# Substitutions in a minibinder against a PTS EIIB domain

An arginine stood out at this site, a long, positively charged side chain set between methionines and next to a glycine. It belonged to the target, a PTS EIIB type-3 domain-containing protein from Clostridium.

Target sequence: MVNILVLCAGGMTSSLFVSKIVSEANKLGYNSTMEILSNKHKEDLDDKAIRFYYGGASLNKVNIKAQEEFYKTVKFVFLAPQVKYAFNDISEALKIYDIPCKVIDSMAFGRMNGKWVIDTLVDCRILAV

Starting 63-residue minibinder: DKEMIKYQIELIEYLSDDFIRAAKNFPNAKDPKETLEDLQMVGGIIGMLSVELIQMLKDYINQ

The two are predicted to dock like this:
Amino acid sequence: MVNILVLCAGGMTSSLFVSKIVSEANKLGYNSTMEILSNKHKEDLDDKAIRFYYGGASLNKVNIKAQEEFYKTVKFVFLAPQVKYAFNDISEALKIYDIPCKVIDSMAFGRMNGKWVIDTLVDCRILAV
Amino acid sequence: DKEMIKYQIELIEYLSDDFIRAAKNFPNAKDPKETLEDLQMVGGIIGMLSVELIQMLKDYINQ
């Protein structure tokens, strides 16, 4: 199971963008789904499955520690452009767990280019083609 | 919050500039059907981002 976080402003465009990520992954043959980021996380089902969690950009050292077993399974965290102001604080908090963090390109987000996220994960060797 | 509103506005501006440029150049489009589909998509996204911006402003007023 590959767990990926997408931290966002919320609303219609955020859920739409994540659905485009899932669609692109599935077109490439991955078994991917999307879930709202919460205090309760689903069990891992398949080593080749991808789960995209999306939610607000309120991560800090305290709430990561509170769900440490979950965050140990997270392979990458993306920030939507509207929440890029949180990048330094969030990436610092994730560094302890060696979790990479990247801001999504504004044009990719605005044009619903979910492939940008998939290509980034492939380039970082989190996913294979 | 104030930073999120700033970046929402920047995103709308960026997409709106791109949308206007493509619309102005439509008579010269190499693939007009594809260009029209893209304009429809981008226009819809600008609309959704604008509705979301209004909600962010309402939330900011009510802090």

The binder's first helix lay along the target's Gln82 and Tyr85 and continued past Met107 to that arginine, Arg111. Its second helix ran from Arg111 to target Met12 and Thr13. All structures and binding changes described here were computed, and none was measured. Each mutant was made from the incumbent, the best design up to that point, and compared with it.

## D38Y and E52D

With D38Y and E52D, the binder was predicted to hold the target far more loosely. Tyr38 replaced a salt bridge to target Arg111 with a hydrogen bond and packing. Asp52 kept the glutamate's hydrogen bonds to target Met12 and Thr13, while binder Met4 lost touch with target Gln82. The missing charge pair or the shorter acid could have been responsible.

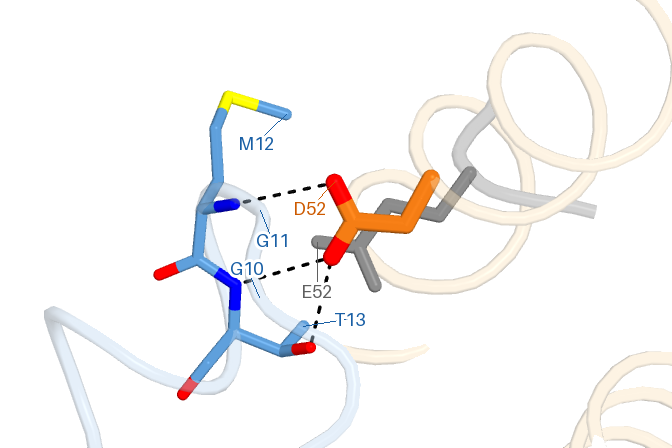
E52D beside target Gly10, Gly11, Met12 and Thr13, with the old side chain gray, the new one orange and target residues blue. Only one of the repeated predictions is pictured each time, with dashes for its possible hydrogen bonds; the text follows the consensus of the predictions, so the two can differ.

## M48L and L49V

Introduced into the incumbent, M48L and L49V greatly loosened predicted binding. Met48 had rested against target Met12 and Thr13, and Leu49 against Thr13. The mutant could not be placed reliably on the target, so its contacts offered no explanation.

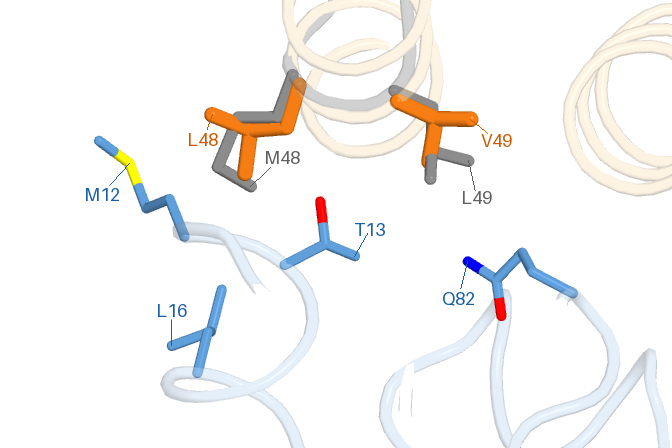
M48L and L49V with target Met12, Thr13, Leu16 and Gln82.

## Y14M and F26L

For predicted binding, Y14M with F26L was beneficial, and this mutant became the incumbent. Tyr14 had touched target Met107, whereas Met14 reached Ser106 as well, perhaps because a flexible chain fitted there more easily than a ring. Binder position 26 made no lasting target contact with either side chain, though an indirect contribution remained possible.

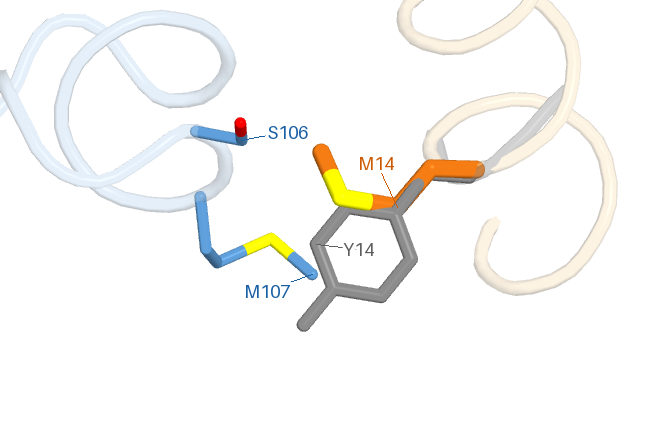
Y14M next to target Ser106 and Met107.

## I45V

The I45V mutant was predicted to bind much like the incumbent, which stayed in place. Valine, one carbon smaller, still met target Gly110 and Met112 but no longer reached Arg111. Binder Met41 gained a contact with Met112, possibly making up the difference.

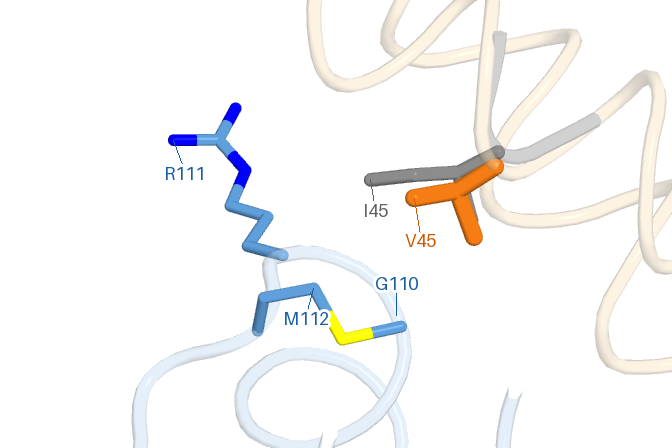
I45V with target Gly110, Arg111 and Met112.

## L11K and M14L

Adding L11K and M14L sharply weakened modelled binding. Leu11 had nestled against target Ser106 and Phe109, and Met14 against Ser106 and Met107. No dependable arrangement of the complex emerged. Burying a lysine's charge beside a phenylalanine could be costly, but the pair did not separate the two effects.

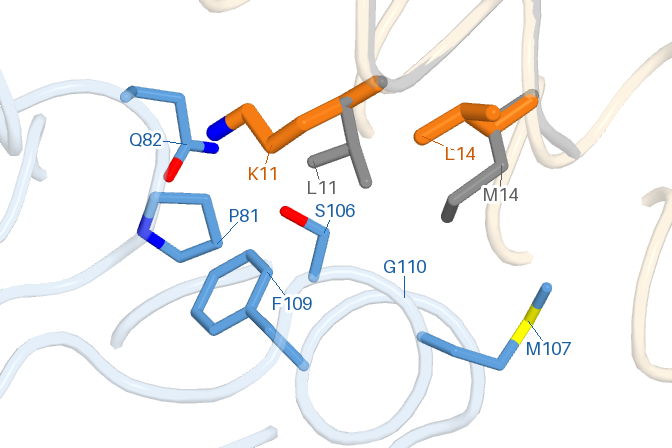
L11K and M14L overlaid on the earlier design's pose, with target Pro81, Gln82, Ser106, Met107, Phe109 and Gly110.

## E52V

E52V was very harmful to predicted binding. Glu52 had hydrogen-bonded to target Thr13 and to the backbone of Met12 and Thr13, where a glycine-containing loop entered a helix. Exposed backbone NH groups at such helix starts commonly welcome a carboxylate. Valine could supply no equivalent bonds, which probably explains why the mutant found no well-defined position.

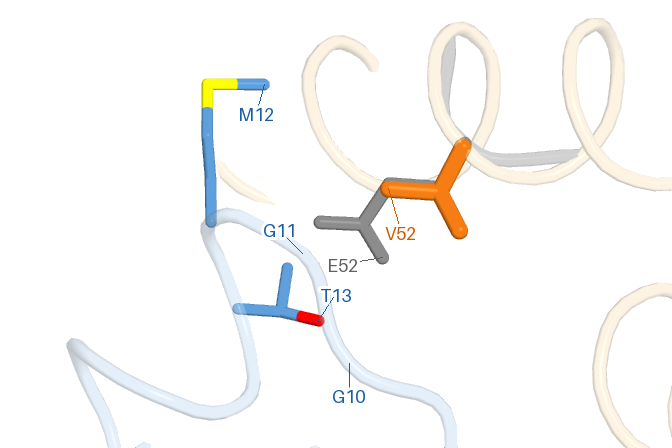
E52V superimposed on the earlier design's pose, near target Gly10, Gly11, Met12 and Thr13.

## Q8A and D38E

Carrying Q8A and D38E, the binder was expected to attach much more weakly. Gln8 had leaned on target Gln82 and hydrogen-bonded to it, and Asp38 had paired with Arg111. Alanine removed the amide, while glutamate kept the charge on a longer arm. The resulting complex was too uncertain to show which mattered.

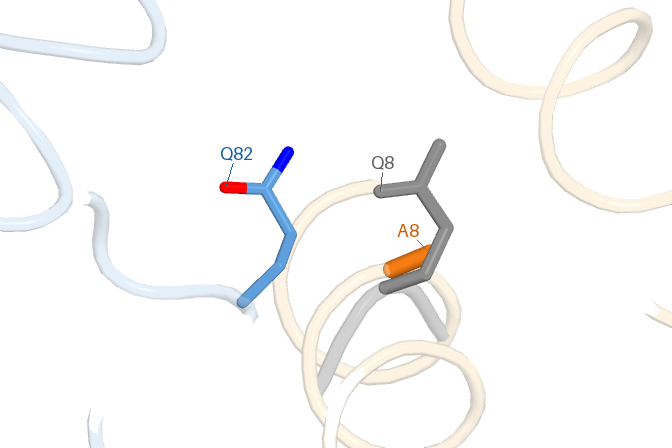
Q8A placed on the earlier design's pose, beside target Gln82.

## L49F

Built into the incumbent, L49F loosened predicted binding severely. Phe49 kept the leucine's contact with target Thr13 and added Phe109, Gly110 and Met112, but binder Ile45 came away from Gly110 and Arg111. The ring seemingly crowded its neighbour off the surface, so touching more of the target did not mean fitting it better.

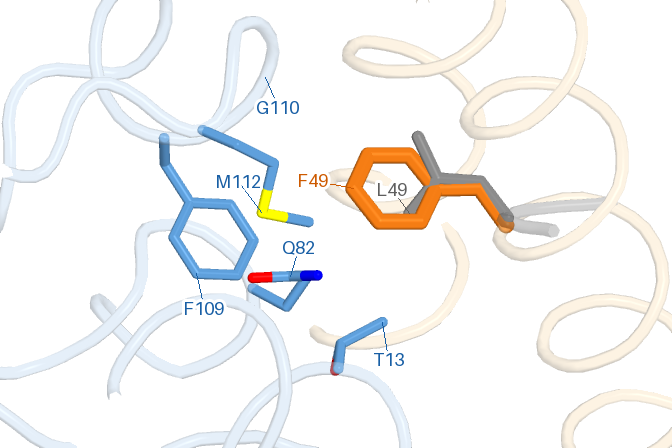
L49F among target Thr13, Gln82, Phe109, Gly110 and Met112.

## E3K and M41S

For computed binding, E3K with M41S was essentially inconsequential, and neither was kept. Lys3 lay against target Tyr85 as the glutamate had, suggesting that charge mattered little there. Ser41 gave up the methionine's faint brush with target Arg111, and binder Leu11 lost contact with Ser106, without evident net cost.

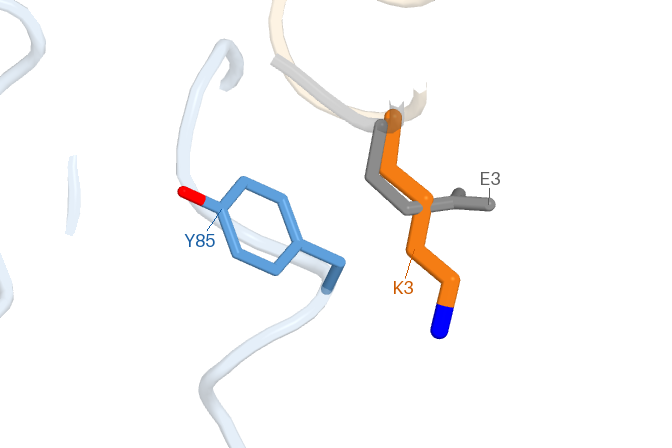
E3K beside target Tyr85.

## M48L

With M48L alone, the binder was predicted to bind about as well as the incumbent, which was retained. Leucine covered target Met12 and Thr13 just as methionine had. This pointed to L49V, alone or in combination, as the source of the earlier pair's large loss.

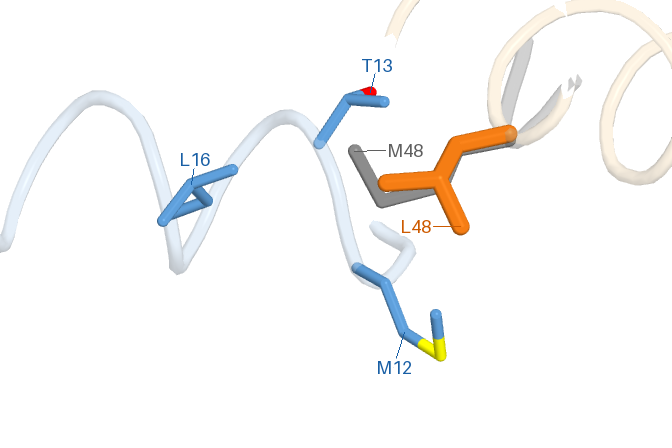
M48L with target Met12, Thr13 and Leu16.

## L15G and E52D

Engineered together, L15G and E52D greatly reduced predicted affinity, leaving no trustworthy binding geometry. Leu15 had covered target Gly110, and glycine both removed that cover and risked destabilizing the binder's helix. Asp52 again shortened the acid facing target Met12 and Thr13. Both mutants carrying it fared badly, but each had another substitution.

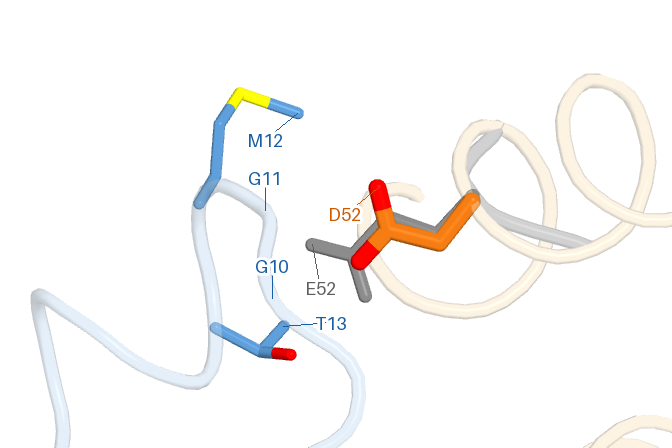
E52D overlaid on the earlier design's pose, with target Gly10, Gly11, Met12 and Thr13.

## Y7W and Q8E

Y7W with Q8E was strongly detrimental to modelled binding. Trp7 retained target Gln82 and Lys84 but lost the tyrosine's contact with Tyr85. Glu8 still hydrogen-bonded to Gln82, yet neither it nor binder Met4 lay snugly against that residue any longer. A new contact between binder Met48 and target Leu16 apparently could not offset the disturbed first helix.

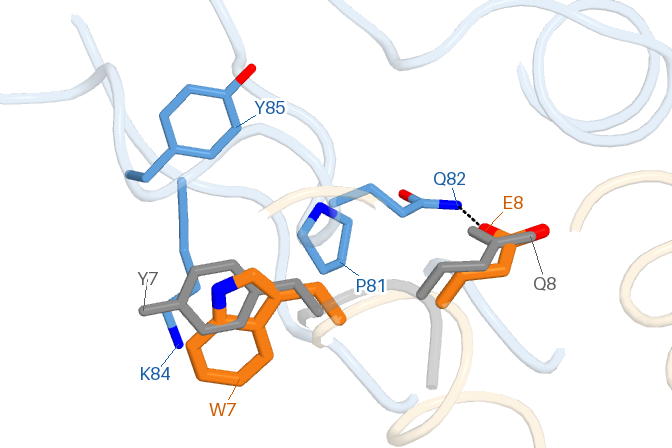
Y7W and Q8E with target Pro81, Gln82, Lys84 and Tyr85.

## L15Q

The L15Q mutant was predicted to bind far more loosely, and its position on the target was unresolved. Leu15 had sat over target Gly110, whose lack of a side chain lets a hydrophobic group approach the backbone closely. Glutamine is similar in size but polar, so the loss suggested a need for nonpolar cover, consistent with the glycine mutant.

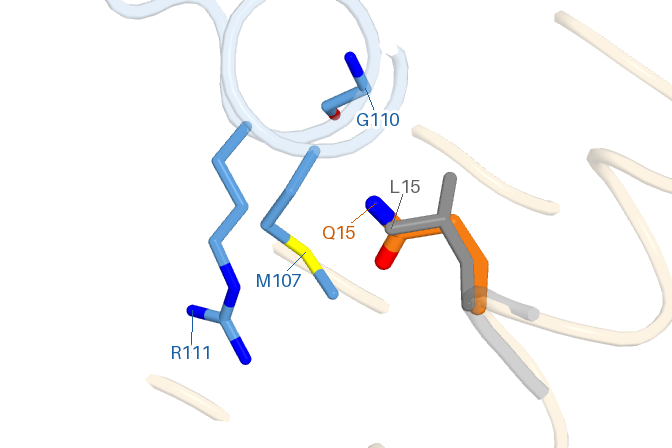
L15Q placed on the earlier design's pose, near target Met107, Gly110 and Arg111.

## D1S and M14L

Put into the incumbent, D1S and M14L tightened predicted binding, and both were carried forward. Ser1 only grazed target Tyr85, as aspartate had, and Leu14 kept the methionine's contacts with Ser106 and Met107. The contacts therefore did not explain the gain or assign it to either substitution. Leucine's acceptability here did make L11K the likelier cause of the earlier loss.

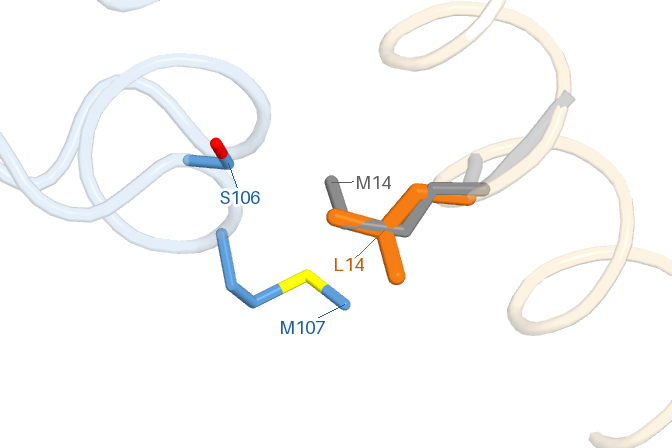
M14L next to target Ser106 and Met107.

## L11I and E52R

For predicted binding, L11I with E52R was very damaging, and no convincing complex formed. Isoleucine changed the branching of the side chain that had met target Ser106 and Phe109. Arginine put a bulky positive group where Glu52 had accepted hydrogen bonds from target Met12 and Thr13. Given E52V, the lost acid may have sufficed, leaving the effect of L11I unknown.

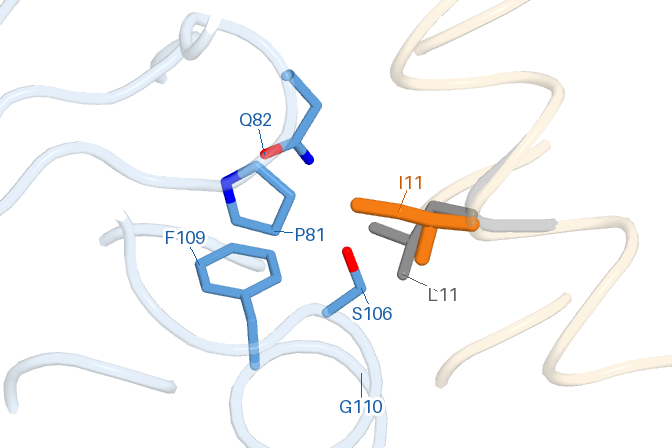
L11I superimposed on the earlier design's pose, with target Pro81, Gln82, Ser106, Phe109 and Gly110.

## E3Q and Q8E

With E3Q and Q8E, the binder was predicted to grip the target more loosely. Gln3 still touched target Tyr85, Glu8 kept both the hydrogen bond and the packing with Gln82, and binder Met48 gained target Leu16. Nothing there accounted for the decline. Since position 3 had tolerated lysine, the new charge at position 8 was the more plausible cause.

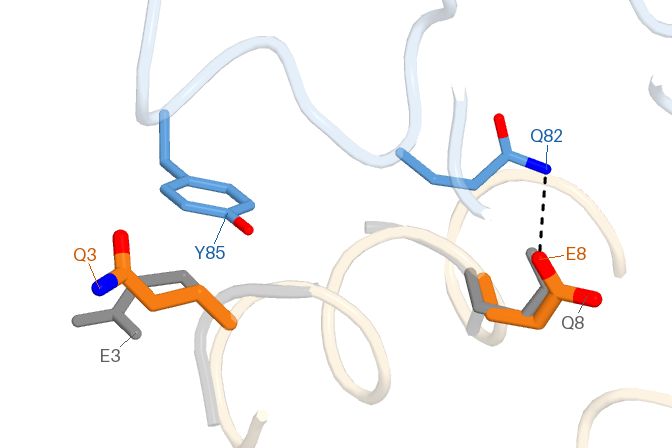
E3Q and Q8E with target Gln82 and Tyr85.

## Y7I

Introduced alone, Y7I greatly weakened computed binding. Isoleucine kept target Gln82 and Lys84 and picked up Pro81, but lost Tyr85, as tryptophan had. Binder Gln8 and Asp18 also eased away from target Gln82 and Met107, respectively, although Leu11 gained target Gln82 and Met48 gained Leu16. Tyrosine's particular shape appeared to seat the first helix.

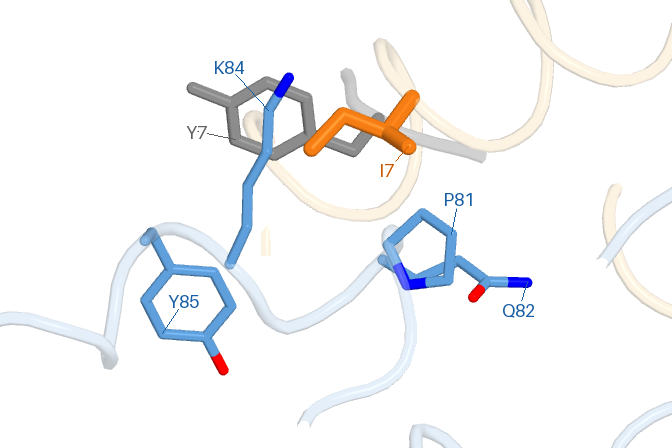
Y7I among target Pro81, Gln82, Lys84 and Tyr85.

## D18Y

D18Y was beneficial for predicted binding and entered the incumbent. Tyr18 stayed against target Met107 and traded the salt bridge with Arg111 for a hydrogen bond. Binder Leu15 gained Met107, Leu11 gained Gln82, and Asp38 drew closer to Arg111, while Ile45 lost that arginine. Tyrosine probably suited a methionine's nonpolar surface, with Asp38 still there to balance the arginine's charge.

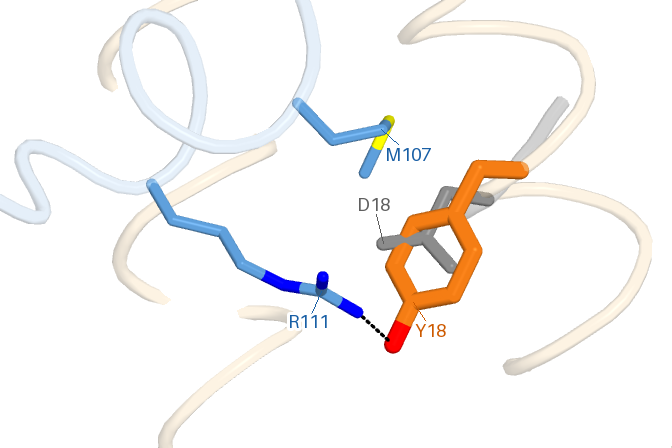
D18Y with target Met107 and Arg111.

## The final design

The best design overall differed from the start by D1S, Y14L, D18Y and F26L. It was predicted to bind far better, with a confidently modelled interface.

Final sequence: SKEMIKYQIELIELLSDYFIRAAKNLPNAKDPKETLEDLQMVGGIIGMLSVELIQMLKDYINQ

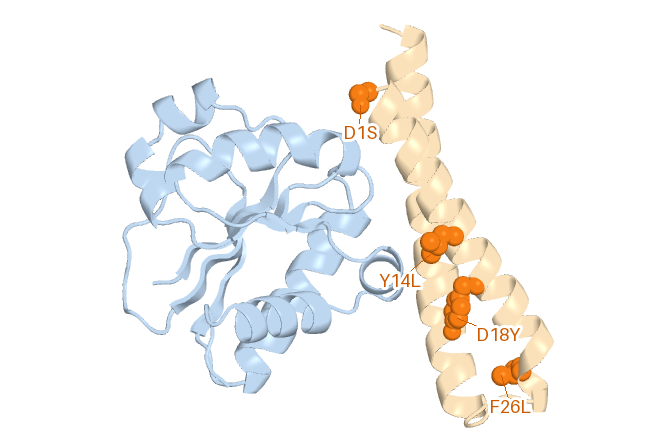
The whole final complex, with the target pale blue, the binder pale orange and side chains that differ from the start as orange spheres.

## What the target wanted

The predictions favored glutamate at binder position 52, accepting hydrogen bonds from target Met12 and Thr13. Against the target's Gln82 to Tyr85 stretch, they favored Tyr7 and a neutral Gln8. Leucines carried the nonpolar middle, with binder position 11 against target Phe109, 14 against Ser106 and Met107, 15 over Gly110, and 49 against Thr13. Target Arg111 was best served by Tyr18 alongside the negative charge of Asp38.

Binder positions 3, 41, 45 and 48 tolerated the substitutions tried in the neutral mutants. The clearest things to avoid, on the computed evidence, were a nonpolar residue at 52, a polar one at 15, a bulky ring at 49 and isoleucine at 7. Paired substitutions also cautioned against charge at 8 or 11, tryptophan at 7, valine at 49, aspartate or arginine at 52, and replacing Asp38.